Engineer: This site mixes nonpolar side chains on a helix and several strands with charged and polar neighbours, so a binder has to cover greasy surface without stranding polar groups away from water. The target is an AP2-like integrase N-terminal domain-containing protein from Phytohabitans, possibly a single domain of it, and the binder is a nanobody.

Target sequence: MARLAKLVEQANLISHEPIPGTPGVLVQVQLHHDRDRGWWEVTARETRGDRRKTQQRYQSEQEAQEVLGRVYALYEGQGRWEVQNYRER

Starting nanobody: DVQLVESGGGLVQPGGSLRLSCAYSGSLSGFQIMDWYRQAPGKERELVAGIRPGLAGYADSTNYADSVKGRFTISRDSAKNTVYLQMNSLKPEDTAVYYCNAIDVFAPGNKGYWGQGTQVTVSS

Analyst: Every structure and outcome here is computed, and none is measured. Numbering runs sequentially along each chain, without an antibody scheme. At the start, binder Phe31 in CDR1 lies against target Ala44, Thr54 and Tyr75. CDR2 reaches target Leu26 and Val27, while binder Phe106 in CDR3 sits between the strands and the helix.

Engineer: What does A56S do in the binder's CDR2?

Analyst: It scores level with the starting design, which remains the reference. Alanine contacts target Leu26 and Arg48, whereas serine meets target Gly49. Elsewhere, a backbone hydrogen bond to target Glu63 appears and binder Asn110 lets go of target Arg70, so gains and losses may cancel.

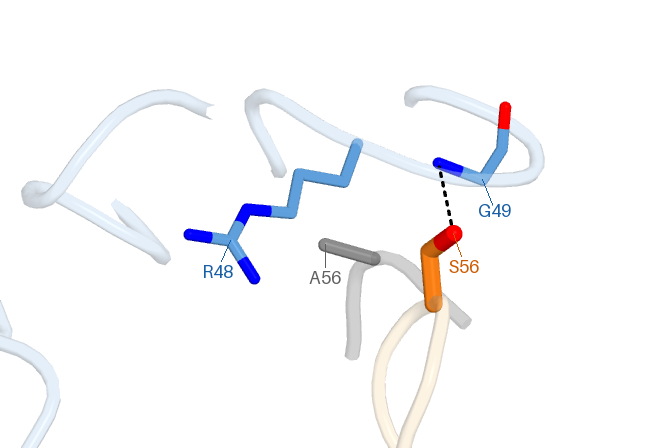
A56S near target Arg48 and Gly49, with the old binder laid onto the new pose, the old side chain gray, the new one orange and target residues blue. Dashes in these pictures mark polar contacts in a single prediction; the text goes by what most predictions agree on, which may be fewer bonds.

Engineer: And L55H, next door?

Analyst: That variant is predicted to bind better and becomes the reference. Leucine touches target Val27, Glu46 and Tyr75. Histidine keeps Tyr75, meets target Leu26, and hydrogen-bonds to target Gln78 through both backbone and side chain. This polar attachment plausibly helps, though binder Phe31 also broadens its contacts.

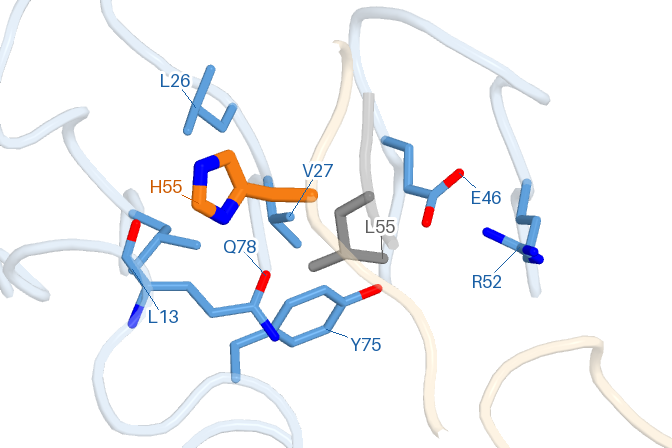
L55H among target Leu26, Val27, Glu46, Tyr75 and Gln78.

Engineer: How does N110I fare in CDR3?

Analyst: It scores below the reference. Asparagine rests against target Arg70 and hydrogen-bonds to it. Isoleucine has no polar group for that bond and only grazes the arginine, which probably explains the loss.

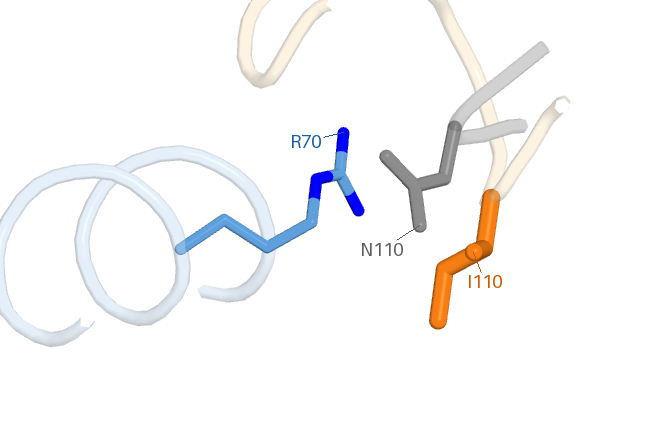
N110I beside target Arg70.

Engineer: What about H55V in CDR2 together with I103K in CDR3?

Analyst: The pair comes out ahead in the prediction, and both substitutions are carried forward. Valine retains the contacts with target Leu26, Tyr75 and Gln78, including the backbone bond to Gln78, so histidine's side-chain bond appears dispensable. Neither residue at binder position 103 touches the target consistently. The contacts don't explain the gain, and neither substitution can be credited alone.

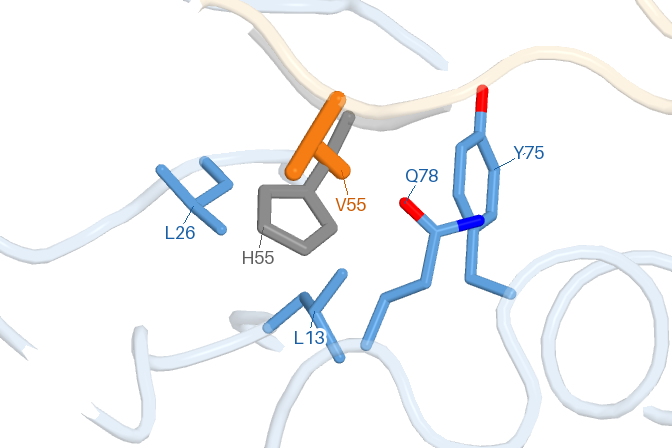
H55V with target Leu13, Leu26, Tyr75 and Gln78.

Engineer: Suppose P53L in CDR2 is combined with F106S in CDR3.

Analyst: That variant is predicted to bind far worse. In the reference, binder Pro53 touches target Leu74 and makes a backbone bond to target Gln78, while binder Phe106 nestles among target Val42, Ala44, Thr54, Gln56, Val67 and Val71. The variant cannot be placed reliably, so its contacts are unknown. A small, polar serine would probably leave that largely nonpolar pocket unfilled, but losing the proline may matter too.

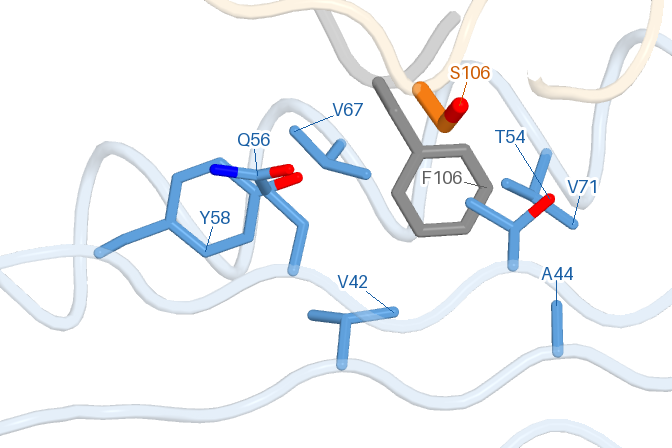
F106S with target Val42, Ala44, Thr54, Gln56, Val67 and Val71.

Engineer: What happens with F31I in CDR1 plus G54Q in CDR2?

Analyst: Together they score below the reference. The phenylalanine ring spans target Ala44, Glu46, Arg52, Lys53, Thr54, Leu74 and Tyr75, and the smaller isoleucine only brushes part of that patch. Glutamine, like the glycine it replaces, makes little contact. Lost ring packing is a likely cause, although this variant doesn't isolate it.

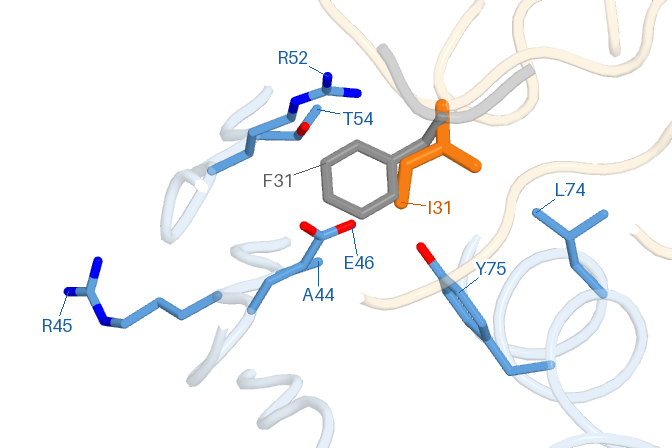
F31I facing target Ala44, Glu46, Arg52, Thr54, Leu74 and Tyr75.

Engineer: And Y58V in the binder's CDR2?

Analyst: The prediction is essentially unchanged, so the reference stays. Tyrosine only skims target Ser15 and Glu17, and valine settles against target Gln78 instead. In this reference the ring seems to contribute little that valine cannot replace.

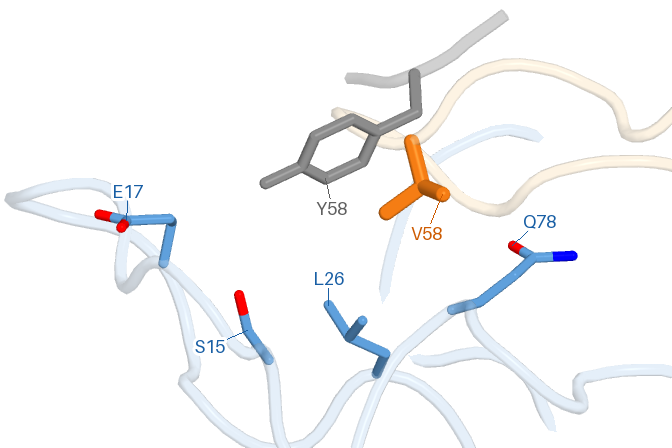
Y58V near target Ser15, Glu17, Leu26 and Gln78.

Engineer: What does G54L do in the same loop?

Analyst: It scores far above the reference and takes its place. Glycine hardly reaches target Gln78, and leucine makes only glancing contact with it and with target Gly49, so direct packing doesn't account for the gain. The neighbours change, however. Binder Pro53 gains target Arg52, binder Val55 gains target Val27, and binder Ala56 trades contact with target Arg48 for a backbone bond to Gln78. Replacing a flexible glycine may favor a loop shape that fits better.

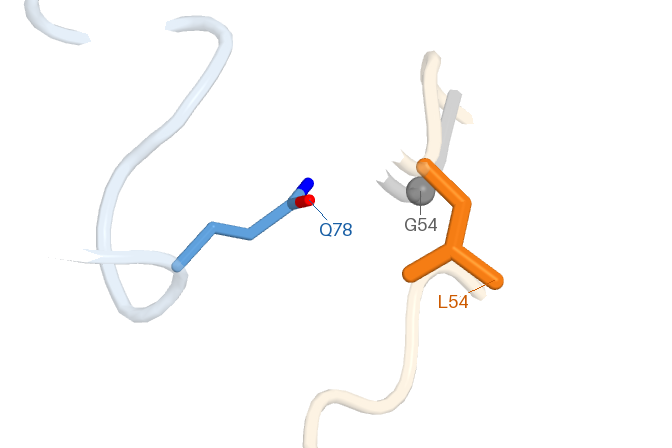
G54L beside target Gln78.

Engineer: Back in CDR1, how does F31Y compare?

Analyst: It comes out far behind in the prediction. Tyrosine keeps target Ala44, Thr54, Leu74 and Tyr75 but loses target Arg52 and Lys53. Binder Pro53 also gives up packing and its backbone bond to target Gln78. The added hydroxyl may demand room or polar partners that the patch cannot offer without disturbing CDR2.

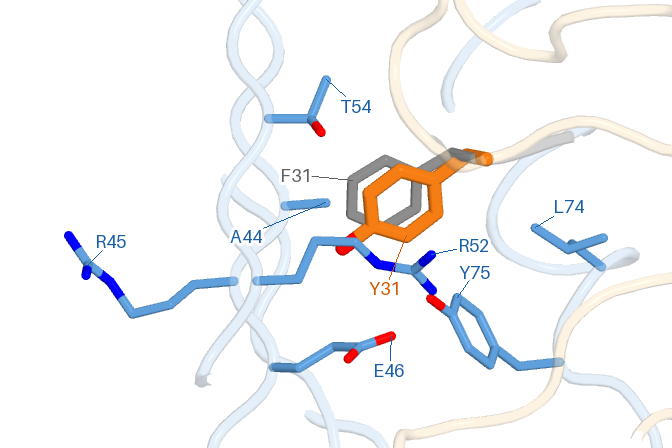
F31Y with target Ala44, Arg52, Thr54, Leu74 and Tyr75.

Engineer: And a charged residue there, F31E?

Analyst: This variant is predicted to bind far worse. Glutamate hydrogen-bonds to target Thr54 and Tyr75, but it covers less surface than the ring and brings a negative charge close to target Glu46. Repulsion and the cost of taking a carboxylate out of water probably outweigh the new bonds.

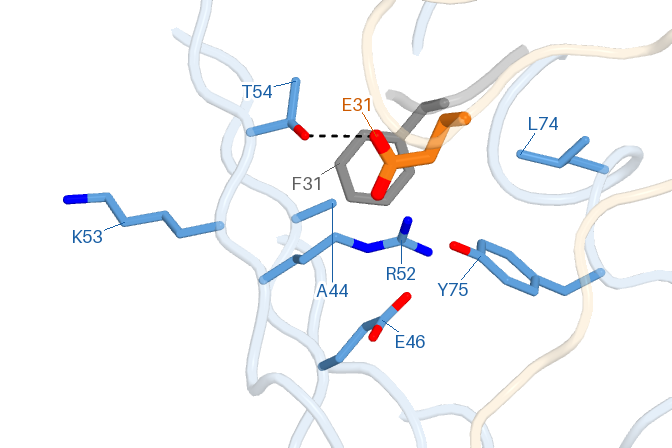
F31E with target Glu46, Thr54, Leu74 and Tyr75.

Engineer: What about F31H?

Analyst: It scores far below the reference. Histidine touches the same target residues as phenylalanine and adds hydrogen bonds to target Thr54 and Tyr75, so its own contacts don't explain the drop. Farther away, binder Tyr58 loses target His16 and Glu17. Taken together, the variants at position 31 suggest that this patch prefers a large, wholly nonpolar ring, and that extra hydrogen bonds don't make up for its absence.

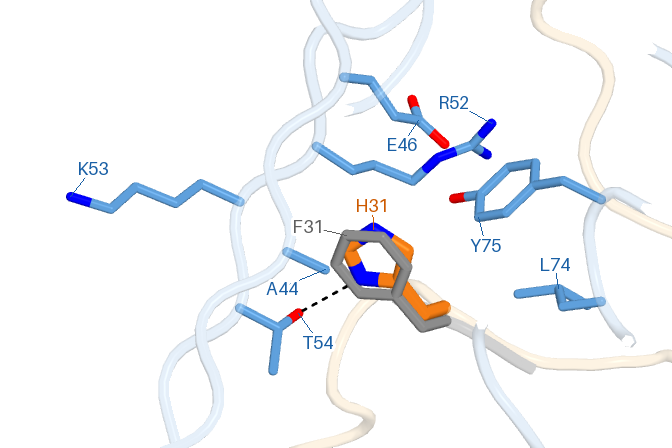
F31H among target Ala44, Arg52, Lys53, Thr54, Leu74 and Tyr75.

Engineer: How do Y58F in CDR2 and F106I in CDR3 fare together?

Analyst: The prediction puts them far behind. In the current reference, binder Tyr58 lies against target His16, Glu17 and Gln78 and hydrogen-bonds to the backbones of His16 and Gln78. Phenylalanine lacks the hydroxyl and holds no lasting contact. Binder Ile106 keeps the backbone bond to target Tyr58 but no longer reaches target Val42, Ala44, Val67 or Val71. Either loss could be costly, and their shares can't be separated.

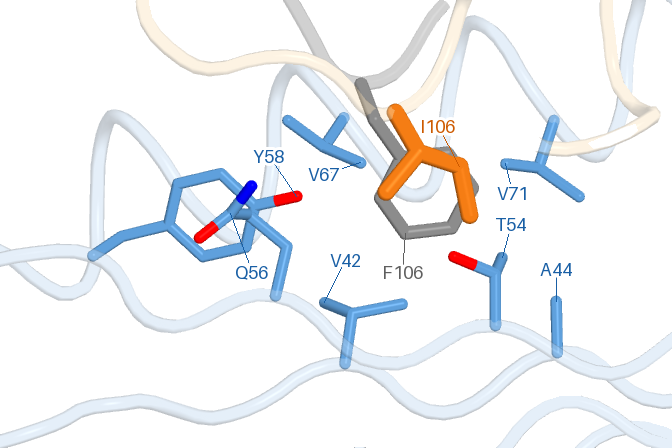
F106I with target Val42, Ala44, Thr54, Gln56, Tyr58, Val67 and Val71.

Engineer: What follows from I33F in CDR1 with P53R in CDR2?

Analyst: That variant is predicted to bind far worse. Phenylalanine keeps isoleucine's contact with target Leu74 and adds target Ala73. Arginine forms salt bridges with target Glu46 and Asp50, but it sits near the like charge of target Arg52 and lacks proline's contacts with target Leu74, Tyr75 and Gln78. The salt bridges may not repay a disturbed CDR2, though the bulk added at position 33 could also contribute.

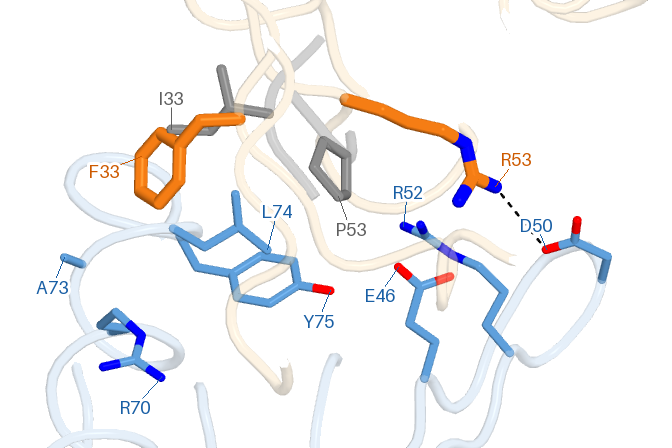
P53R and I33F with target Glu46, Asp50, Arg52, Ala73, Leu74 and Tyr75.

Engineer: And S29N in CDR1?

Analyst: It scores far below the reference. Both side chains touch target Thr54, and asparagine adds a hydrogen bond to it, so nothing local explains the result. In CDR2, binder Pro53 loses target Arg52 and Tyr75, and binder Val55 loses its packing against target Gln78. The larger residue may shift how the binder sits.

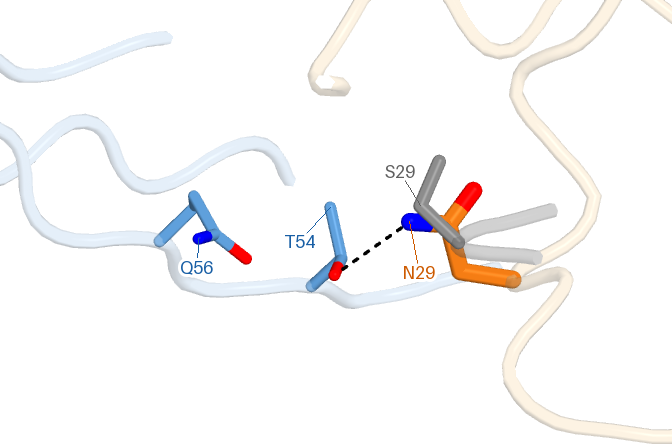
S29N beside target Thr54 and Gln56.

Engineer: What about P53L with Y58K, both in CDR2?

Analyst: The pair comes out far behind in the prediction. Leucine makes a backbone bond to target Arg52 but none of proline's packing. Lysine only brushes target Glu17 and Gln78, without tyrosine's bonds to the target backbone. Binder Val55 also parts from target Leu26 and Gln78, which suggests a wider loosening of the loop that either substitution could cause.

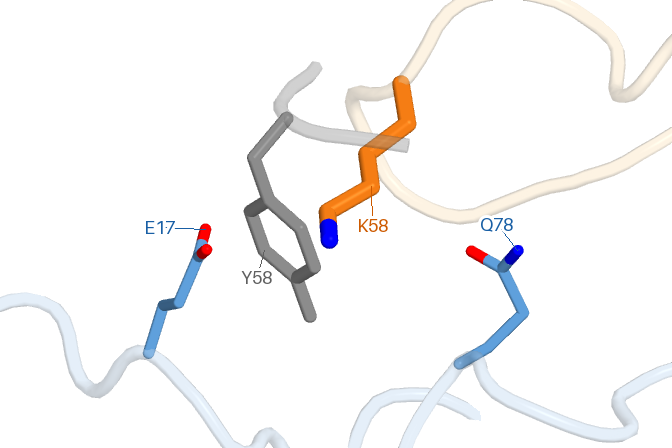
Y58K near target Glu17 and Gln78, with the old binder laid onto the new pose.

Engineer: And P53S by itself?

Analyst: It is predicted to bind far worse. Serine hydrogen-bonds to target Arg52 but gives up proline's contacts with target Leu74, Tyr75 and Gln78. Binder Val55 also loses target Val27 and its backbone bond to Gln78. Proline's ring probably supplies both nonpolar surface and backbone restraint, which fits every replacement tried there.

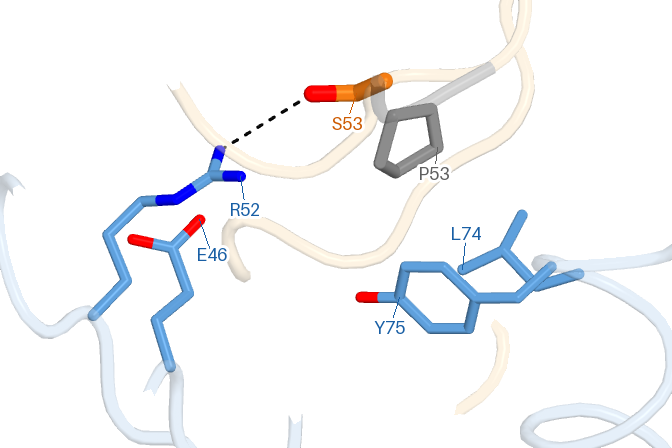
P53S with target Glu46, Arg52, Leu74 and Tyr75.

Engineer: Which design is best overall?

Analyst: The one carrying G54L, L55V and I103K, with position 55 reached by way of histidine. It is predicted to bind far better than the start, and its interface is modelled with confidence.

Final sequence: DVQLVESGGGLVQPGGSLRLSCAYSGSLSGFQIMDWYRQAPGKERELVAGIRPLVAGYADSTNYADSVKGRFTISRDSAKNTVYLQMNSLKPEDTAVYYCNAKDVFAPGNKGYWGQGTQVTVSS

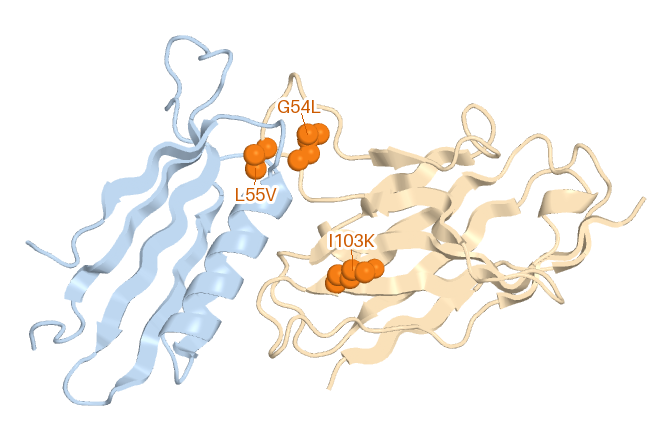
The whole final complex, with the target pale blue, the binder pale orange and the side chains from G54L, L55V and I103K as orange spheres.

Engineer: So what does this target want from a binder?

Analyst: The predictions favor phenylalanine at binder positions 31 and 106, covering nonpolar surface between the target's strands and helix, although the evidence for 106 comes only from paired substitutions. In CDR2 they favor proline at 53, leucine over glycine at 54, and backbone hydrogen bonds to target Gln78. Valine at 55 is supported only together with lysine at 103. Binder Tyr58 bonds to the target backbone in the final design, though valine does as well in an earlier reference. Small Ser29 in the binder suits target Thr54, and binder Asn110 gives target Arg70 a polar partner.

They disfavor polar or charged groups at 31, smaller side chains at either phenylalanine, and replacing Pro53. A new hydrogen bond or salt bridge is no assurance of better predicted binding here, especially when CDR2 loses contacts in the exchange.